A nanobody against a Hymenobacter VbhA domain protein

The surface this nanobody covers is mostly helical, a patch of aliphatic and aromatic side chains with several charged ones alongside. It belongs to an antitoxin VbhA domain-containing protein from Hymenobacter.

The target sequence is: MPYSSFLTPPAGLSPEQHQQWTRRQYVAECAIDFLAAKDQSLNDSVLAHLQDYVSGEASLGQAIGRLVDYFARESGAGHQPLAS

The starting nanobody is: EVQLVESGGGLVQPGGSLTLSCAASGFTDDIVVMAWYRQAPGKKRELVAGVLGDRFTQYMDSVKGRFTISRDNAKNSVYLQMNSLRAEDTAVYYCAANVVPPSPPKKDYWGQGTLVTVSS

Predicted structure:
């Protein structure tokens, strides 16, 4: 379980902010488990997109959209984005 | 709490089609991943298809191009359209969801399964 893939919450968060950070990190870890189940590459770019969500700098939808775009480029064989 | 109810399984001839449905109810938070797994007799449960959020889909290689997973966010439902069915697709199909509960930090929910039999 690669829970150490994300930054530690910054100092000075309120208890509510810390809980939200922890919740978002749990969601990001579920995404990592999903990607790992199909041997998708978990590199710095993928983790950075998920970290933006964990930090609250991107919405989940934005992070997912960036992952879709990333894996579309990585495949090289598929010029179409992943379907929803 | 969250409940997952599958439907749509049955007996079908090779080359035929089925649509599996899974209705999620009782949750108050976003469902992160919804997925279909299957387990054939004597084999391990394996991921067939999944969707992360509302649009990031993955498929096992043997079903890619034949199966389509889709999610209806308004109904909290996930569907598996299965076309060009083969005997090796015979299995009990399970709906699964990862949900972010207040506690504990990770919770996996499973349906009871629906049998798909592909036979002449």
């Amino acid at each position: 379980m690669p829970y150490s893939s994300f930054l530690t919450p910054p100092a000075g968060l309120s208890p509510e902010q810390h809980q939200q950070w922890t919740r978002r990190q749990y969601v990001a870890e579920c995404a990592i488990d999903f990607l790992a189940a199909k041997d998708q590459s978990l590199n710095d770019s993928v983790l950075a997109h998920l970290q933006d969500y964990v930090s609250g700098e991107a919405s989940l939808g934005q992070a997912i959209g960036r992952l879709v775009d990333y894996f579309a480029r990585e495949s090289g064989a598929g010029h179409q984005p992943l379907a929803s | 709490e969250v409940q997952l109810v599958e439907s749509g399984g049955g007996l079908v001839q090779p080359g035929g089609s089925l649509t599996l449905s899974c209705a999620a109810s009782g949750f108050t938070d976003d469902i992160v991943v919804m997925a279909w797994y299957r387990q054939a007799p004597g084999k391990k449960r394996e991921l067939v298809a999944g969707v992360l959020g509302d649009r990031f889909t993955q498929y096992m290689d043997s079903v890619k191009g034949r199966f389509t997973i889709s999610r209806d966010n308004a109904k909290n439902s996930v569907y598996l359209q299965m076309n060009s069915l083969r005997a090796e697709d015979t299995a009990v199909y399970y709906c699964a969801a990862n949900v972010v509960p207040p506690s504990p930090p990770k919770k996996d929910y499973w349906g009871q399964g629906t049998l798909v039999t592909v036979s002449s």

All structures here, and all verdicts on whether an edit strengthens, weakens or preserves binding, are computed rather than measured. Numbering is sequential along each chain, with no antibody scheme. Edited residues are always the nanobody's, and the residues they touch are the target's.

The first candidate combines F56L in CDR2 with K106R in CDR3. Phe56 lies against the target's Phe34, Leu35, Val68 and Phe71, while Lys106 forms a salt bridge with Asp33. The pair outperforms the start in silico and becomes the running best. Leu56 now meets Ile64, Leu67 and Val68, and Arg106 keeps the salt bridge while touching Cys30 and hydrogen bonding to the Glu29 backbone. Leucine's shape or arginine's broader hydrogen-bonding head could be responsible, and this comparison cannot separate them.

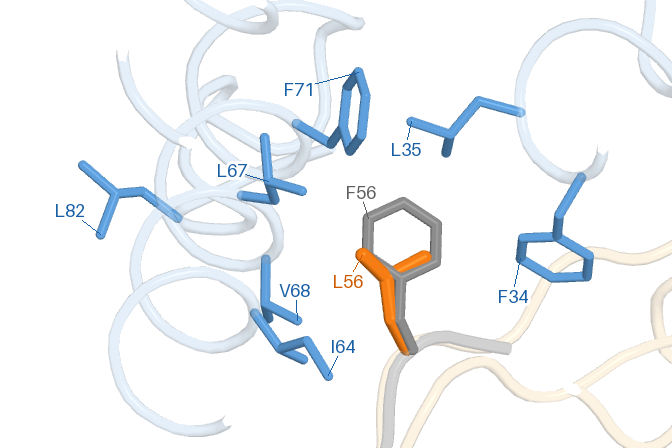
F56L among target residues including Phe34, Ile64, Leu67 and Val68, with the old side chain gray, the new one orange and the target's residues blue. Dashes in these pictures mark polar contacts in a single prediction; the text follows the consensus of the predictions, so the two can differ.

Next come G53L in CDR2 and P102Q in CDR3. Gly53 only grazes Ile64, as Pro102 does Gln19 and Arg23. Predicted affinity falls, and neither edit is kept. Leu53 reaches Leu60 and Gln102 stays peripheral, but the nanobody's Leu56 loses Ile64 and Leu67. Added bulk in CDR2 may displace its neighbors, though removing the proline could also contribute.

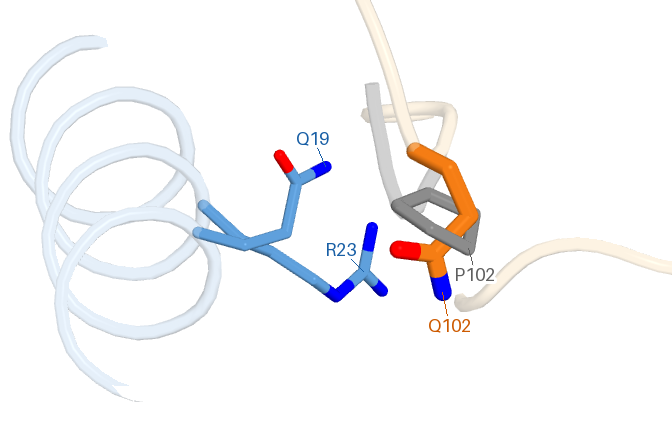
P102Q beside the target's Gln19 and Arg23.

P101T replaces a CDR3 proline that just brushes Arg23. This candidate comes out ahead in the prediction and is the new running best. Thr101 has no lasting contact with the target. Elsewhere, the nanobody's Pro105 settles against the target's Tyr26 while some other contacts lapse. The contacts do not really explain the gain; perhaps the loop sits more comfortably without proline's backbone constraint at 101.

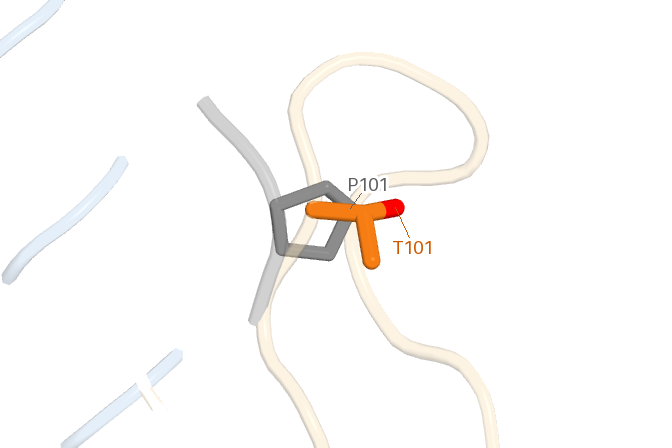
P101T, with no target residue near enough to be drawn.

R55G and N98I are then made together. Arg55 in CDR2 hydrogen bonds to the backbone of Gly61, and Asn98 in CDR3 rests against Cys30. Predicted affinity falls sharply, and both edits are dropped. The nanobody can no longer be placed reliably, so there are no new contacts to read. Glycine removes a hydrogen-bonding side chain and may loosen the loop, while isoleucine could crowd Cys30.

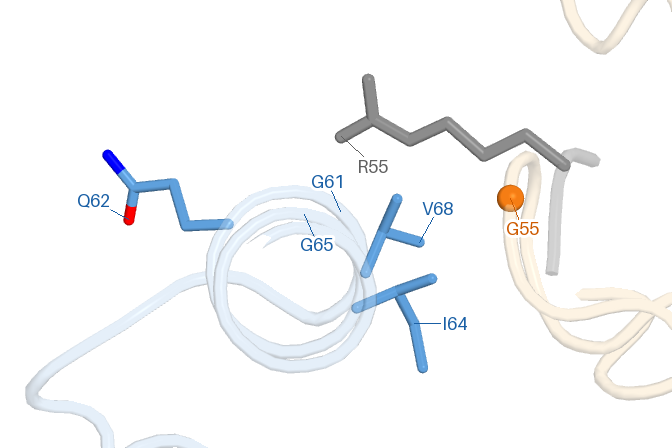
R55G near the target's Gly61, Gln62, Ile64 and Gly65.

L52S changes the CDR2 leucine that sits against Ala31, Phe34 and Ile64. The edit is computed to be strongly unfavorable, so leucine stays. No trustworthy binding geometry emerges. A small polar serine probably leaves this hydrophobic hollow unfilled and offers it a hydroxyl that is costly to bury.

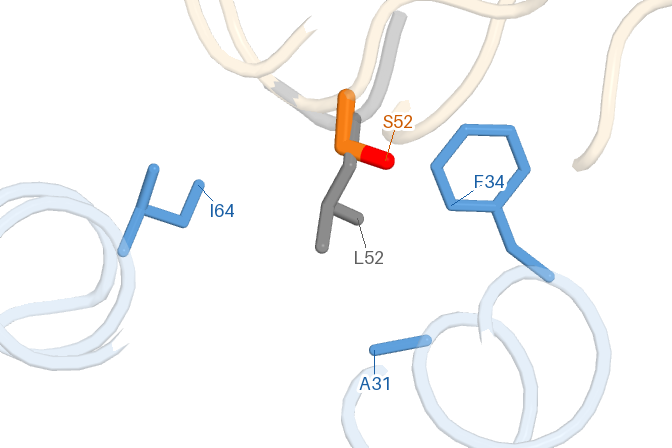
L52S laid onto the earlier design's pose, with the target's Ala31, Phe34 and Ile64.

Another candidate pairs R55G with P105V, changing the arginine that reaches the Gly61 backbone and the CDR3 proline that leans on Tyr26. It underperforms the running best by a wide margin in silico and is set aside, its placement on the target uncertain. Suspicion falls on R55G, now common to two large losses, but it is never tested alone and either companion edit could be harmful too.

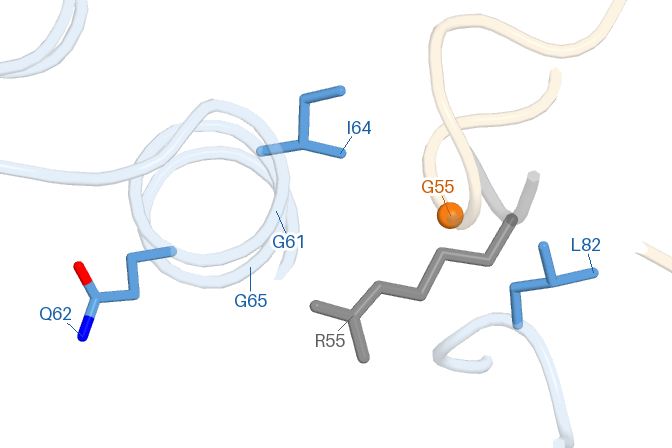
R55G with the target's Gly61, Gln62, Ile64, Gly65 and Leu82.

L56F restores the starting phenylalanine where leucine currently touches Leu35, Leu67, Val68 and Phe71. It comes out behind in the prediction, and Leu56 is retained. The ring contacts Phe34 and Phe71 but not Leu67 or Val68, and the nanobody shifts, gaining contacts through its Asp30 while CDR3 gives up some with the target's Tyr26, Val27 and Cys30. Leucine seems to fit without disturbing the rest of the interface, which suggests that F56L contributes to the first candidate's gain.

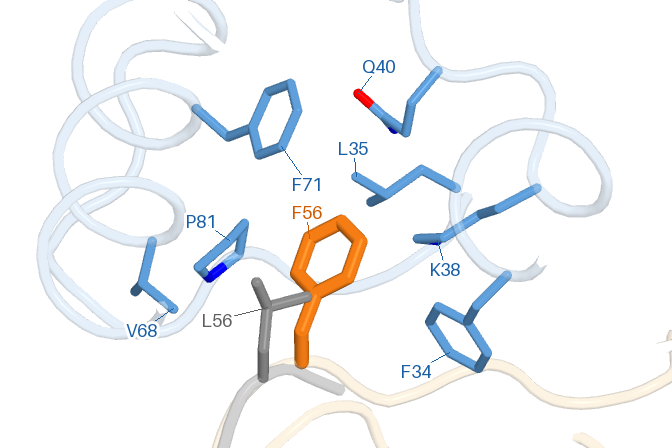
L56F among the target's Phe34, Leu35, Val68 and Phe71.

V33T in CDR1 and G50I in CDR2 both concern the target's Phe34, which Val33 presses against and Gly50 scarcely reaches. The combination is computed to be highly unfavorable and is discarded. The model offers no dependable arrangement of the complex. Threonine brings polarity to an aromatic contact, and isoleucine adds bulk where there may be no room; either could account for the result.

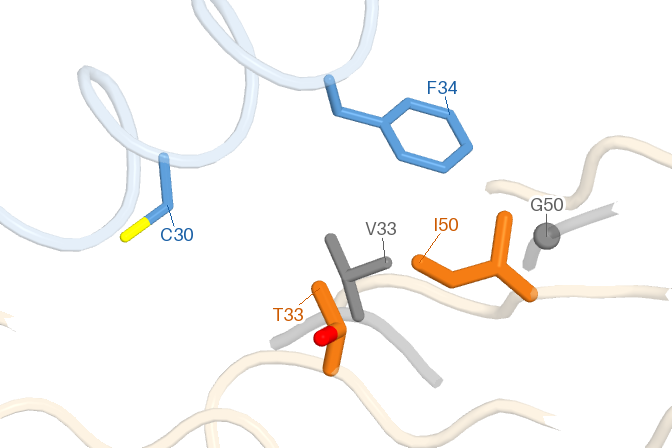
V33T and G50I beside the target's Cys30 and Phe34.

L52F puts an aromatic ring in place of the leucine contacting Ala31, Phe34 and Ile64. Predicted affinity rises, and the edit joins the running best. Phe52 keeps those partners and extends to Val27, Cys30 and Leu60, spanning both helical stretches of the site. Taken with the serine result, this suggests a hydrophobic hollow that leucine only partly fills.

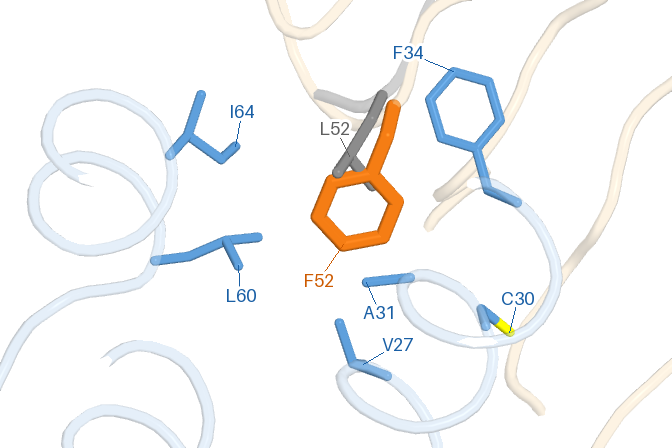
L52F with the target's Val27, Cys30, Ala31, Phe34, Leu60 and Ile64.

V100F introduces the same ring in CDR3, where Val100 lies against Tyr26 and Val27. The candidate comes out far behind in the prediction and is not carried forward. Phe100 touches Arg23 and Tyr26 but leaves Val27, and the nanobody's Val32 loses that partner as well. The compact valine probably lets CDR1 and CDR3 close around this target side chain together.

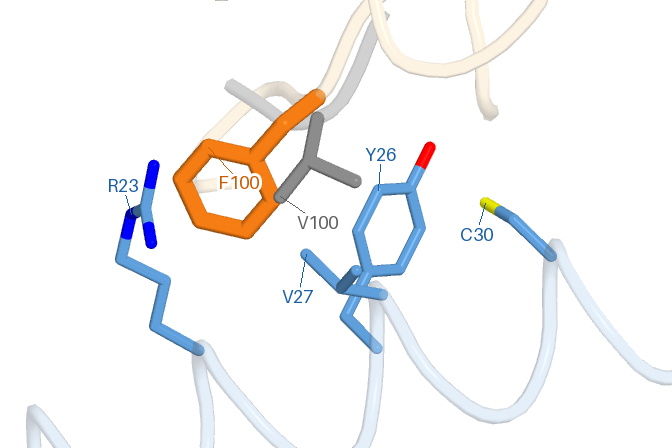
V100F beside the target's Arg23, Tyr26, Val27 and Cys30.

L56V shortens the leucine that now meets Phe34, Leu67, Val68 and Phe71. It underperforms in silico, leaving the running best unchanged. Val56 reaches only Ile64, and new polar contacts, including a salt bridge from the nanobody's Asp61 to the target's Lys38, do not compensate. Valine appears too short for this patch, whereas phenylalanine appears too bulky or rigid.

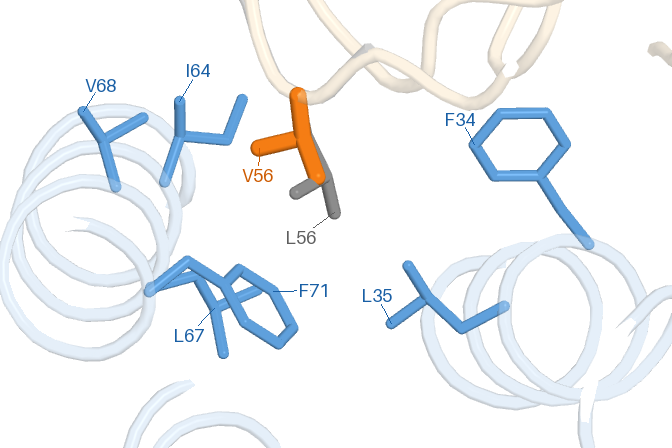
L56V among the target's Phe34, Ile64, Leu67, Val68 and Phe71.

R106M substitutes a long neutral side chain for the arginine that lies along Cys30 and pairs with Asp33. Predicted affinity falls steeply, so arginine remains. Met106 still touches Cys30 but cannot form the salt bridge, and the nanobody's Leu56 and Val100 also shed contacts. The charge pair may help seat the wider interface in a way that methionine's nonpolar contact cannot.

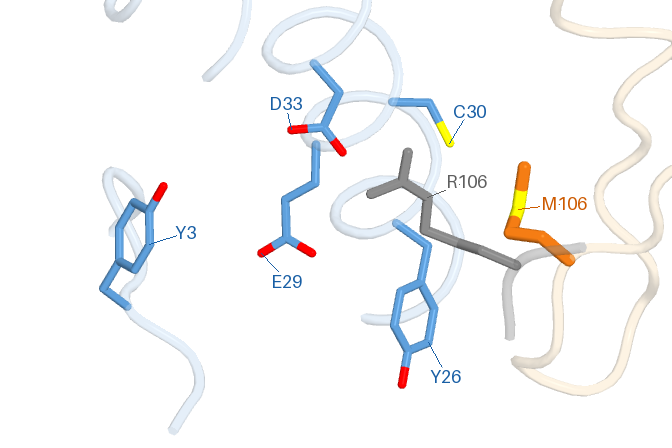
R106M near the target's Tyr26, Glu29, Cys30 and Asp33.

V32L lengthens a CDR1 valine resting on Val27. This edit is computed to be very unfavorable and is left out. Leu32 touches both Val27 and Cys30, but the nanobody's Phe52 loses Val27 and Leu60. The likely explanation is competition for space, with leucine gaining its contact at the expense of the ring's fit.

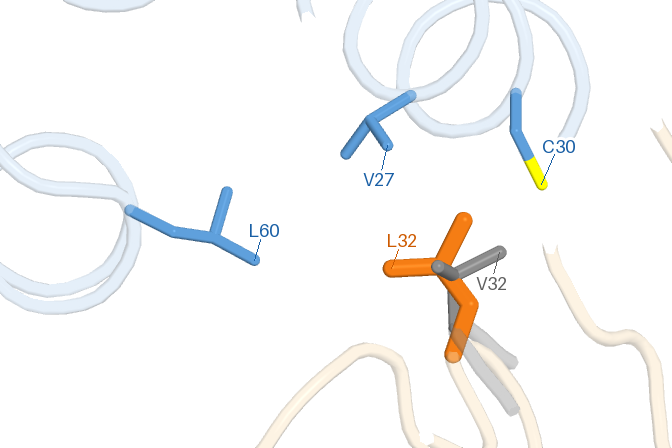
V32L with the target's Val27, Cys30 and Leu60.

V100W places tryptophan at the valine contacting Tyr26 and Val27. It comes out behind the running best in the prediction, and Val100 stays. Like phenylalanine, Trp100 meets Arg23 and Tyr26 and gives up Val27. The penalty is smaller despite the larger ring, so size is not the whole story. New backbone hydrogen bonds, from the nanobody's Asp29 and Val99 to the target's Arg23 and Tyr26 respectively, may offset part of the loss.

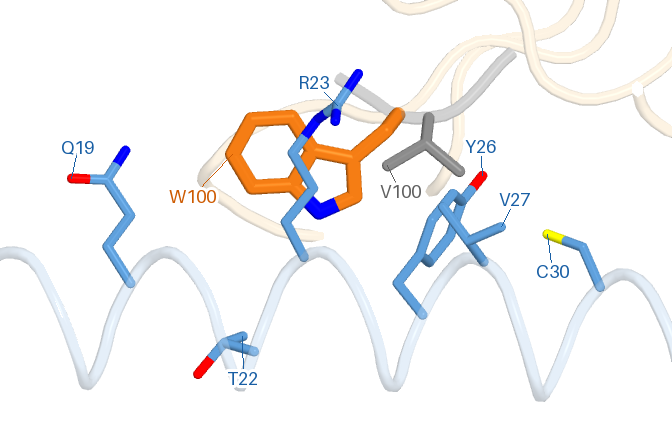
V100W among target residues including Arg23, Tyr26 and Val27.

R106T puts a short polar residue where arginine engages Cys30 and Asp33. Predicted affinity falls, and the edit is not adopted. Thr106 hardly reaches Cys30 and has no salt bridge, again pointing to the value of a positive charge here. The loss is milder than with methionine, possibly because the other contacts survive and the nanobody's Asp61 pairs with the target's Lys38.

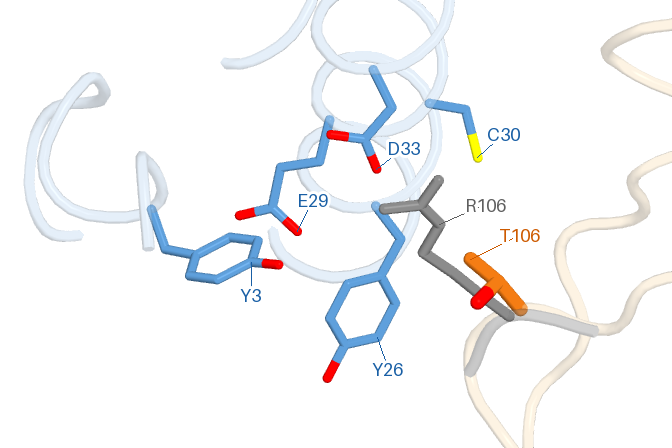
R106T near the target's Tyr26, Glu29, Cys30 and Asp33.

V33L and V51I each enlarge a valine, the first in direct contact with Phe34 and the second, in CDR2, only skimming it. The candidate underperforms in silico, and both valines are kept. Leu33 and Ile51 meet Phe34 much as before, while the nanobody's Phe52 loses Leu60. The extra volume may nudge that ring, though neither edit can be singled out.

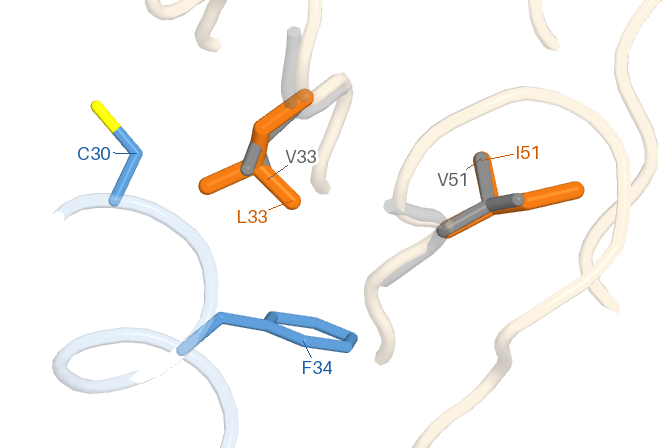
V33L and V51I beside the target's Cys30 and Phe34.

The best design overall carries F56L, K106R, P101T and L52F. It comes out far ahead of the start in the prediction, with a confidently modelled interface.

Its sequence is: EVQLVESGGGLVQPGGSLTLSCAASGFTDDIVVMAWYRQAPGKKRELVAGVFGDRLTQYMDSVKGRFTISRDNAKNSVYLQMNSLRAEDTAVYYCAANVVTPSPPRKDYWGQGTLVTVSS

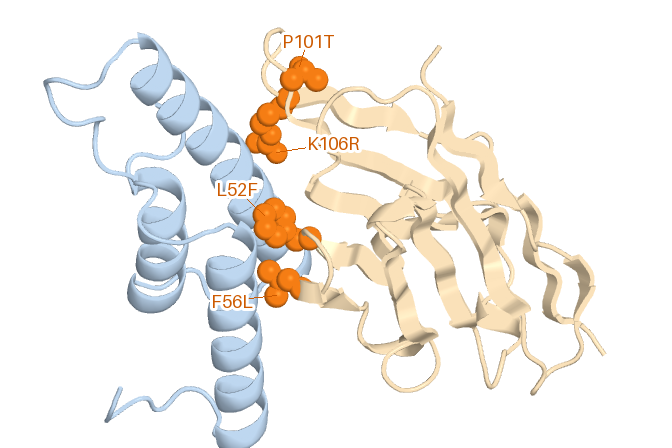
The whole final complex, with the target pale blue, the nanobody pale orange and side chains that differ from the start as orange spheres.

What the predictions favor against this target is a closely fitted hydrophobic center with a charge pair beside it. On the nanobody, position 52 does best with phenylalanine, spanning the target from Val27 and Phe34 to Leu60 and Ile64. Position 56 prefers leucine to either valine or phenylalanine against Leu67, Val68 and Phe71. Position 106 favors a long, positive side chain for the target's Asp33, although arginine's advantage over lysine is not isolated. Compact valines at 32, 33 and 100 cover the target's Val27, Phe34 and Tyr26, and threonine is preferred to proline at 101, apparently indirectly. The nanobody's Pro105 adds contact with Tyr26, and its Gln58 and framework Leu47 meet Lys38.

The predictions argue against a small polar residue at 52, leucine at 32, aromatic rings at 100 and loss of the charge at 106. Paired edits add more tentative warnings against glycine at 55, replacing the valine at 33 and extra bulk at 50, 51 or 53. A larger side chain seems to help only where there is room for it, so each new contact has to be weighed against what its neighbors lose.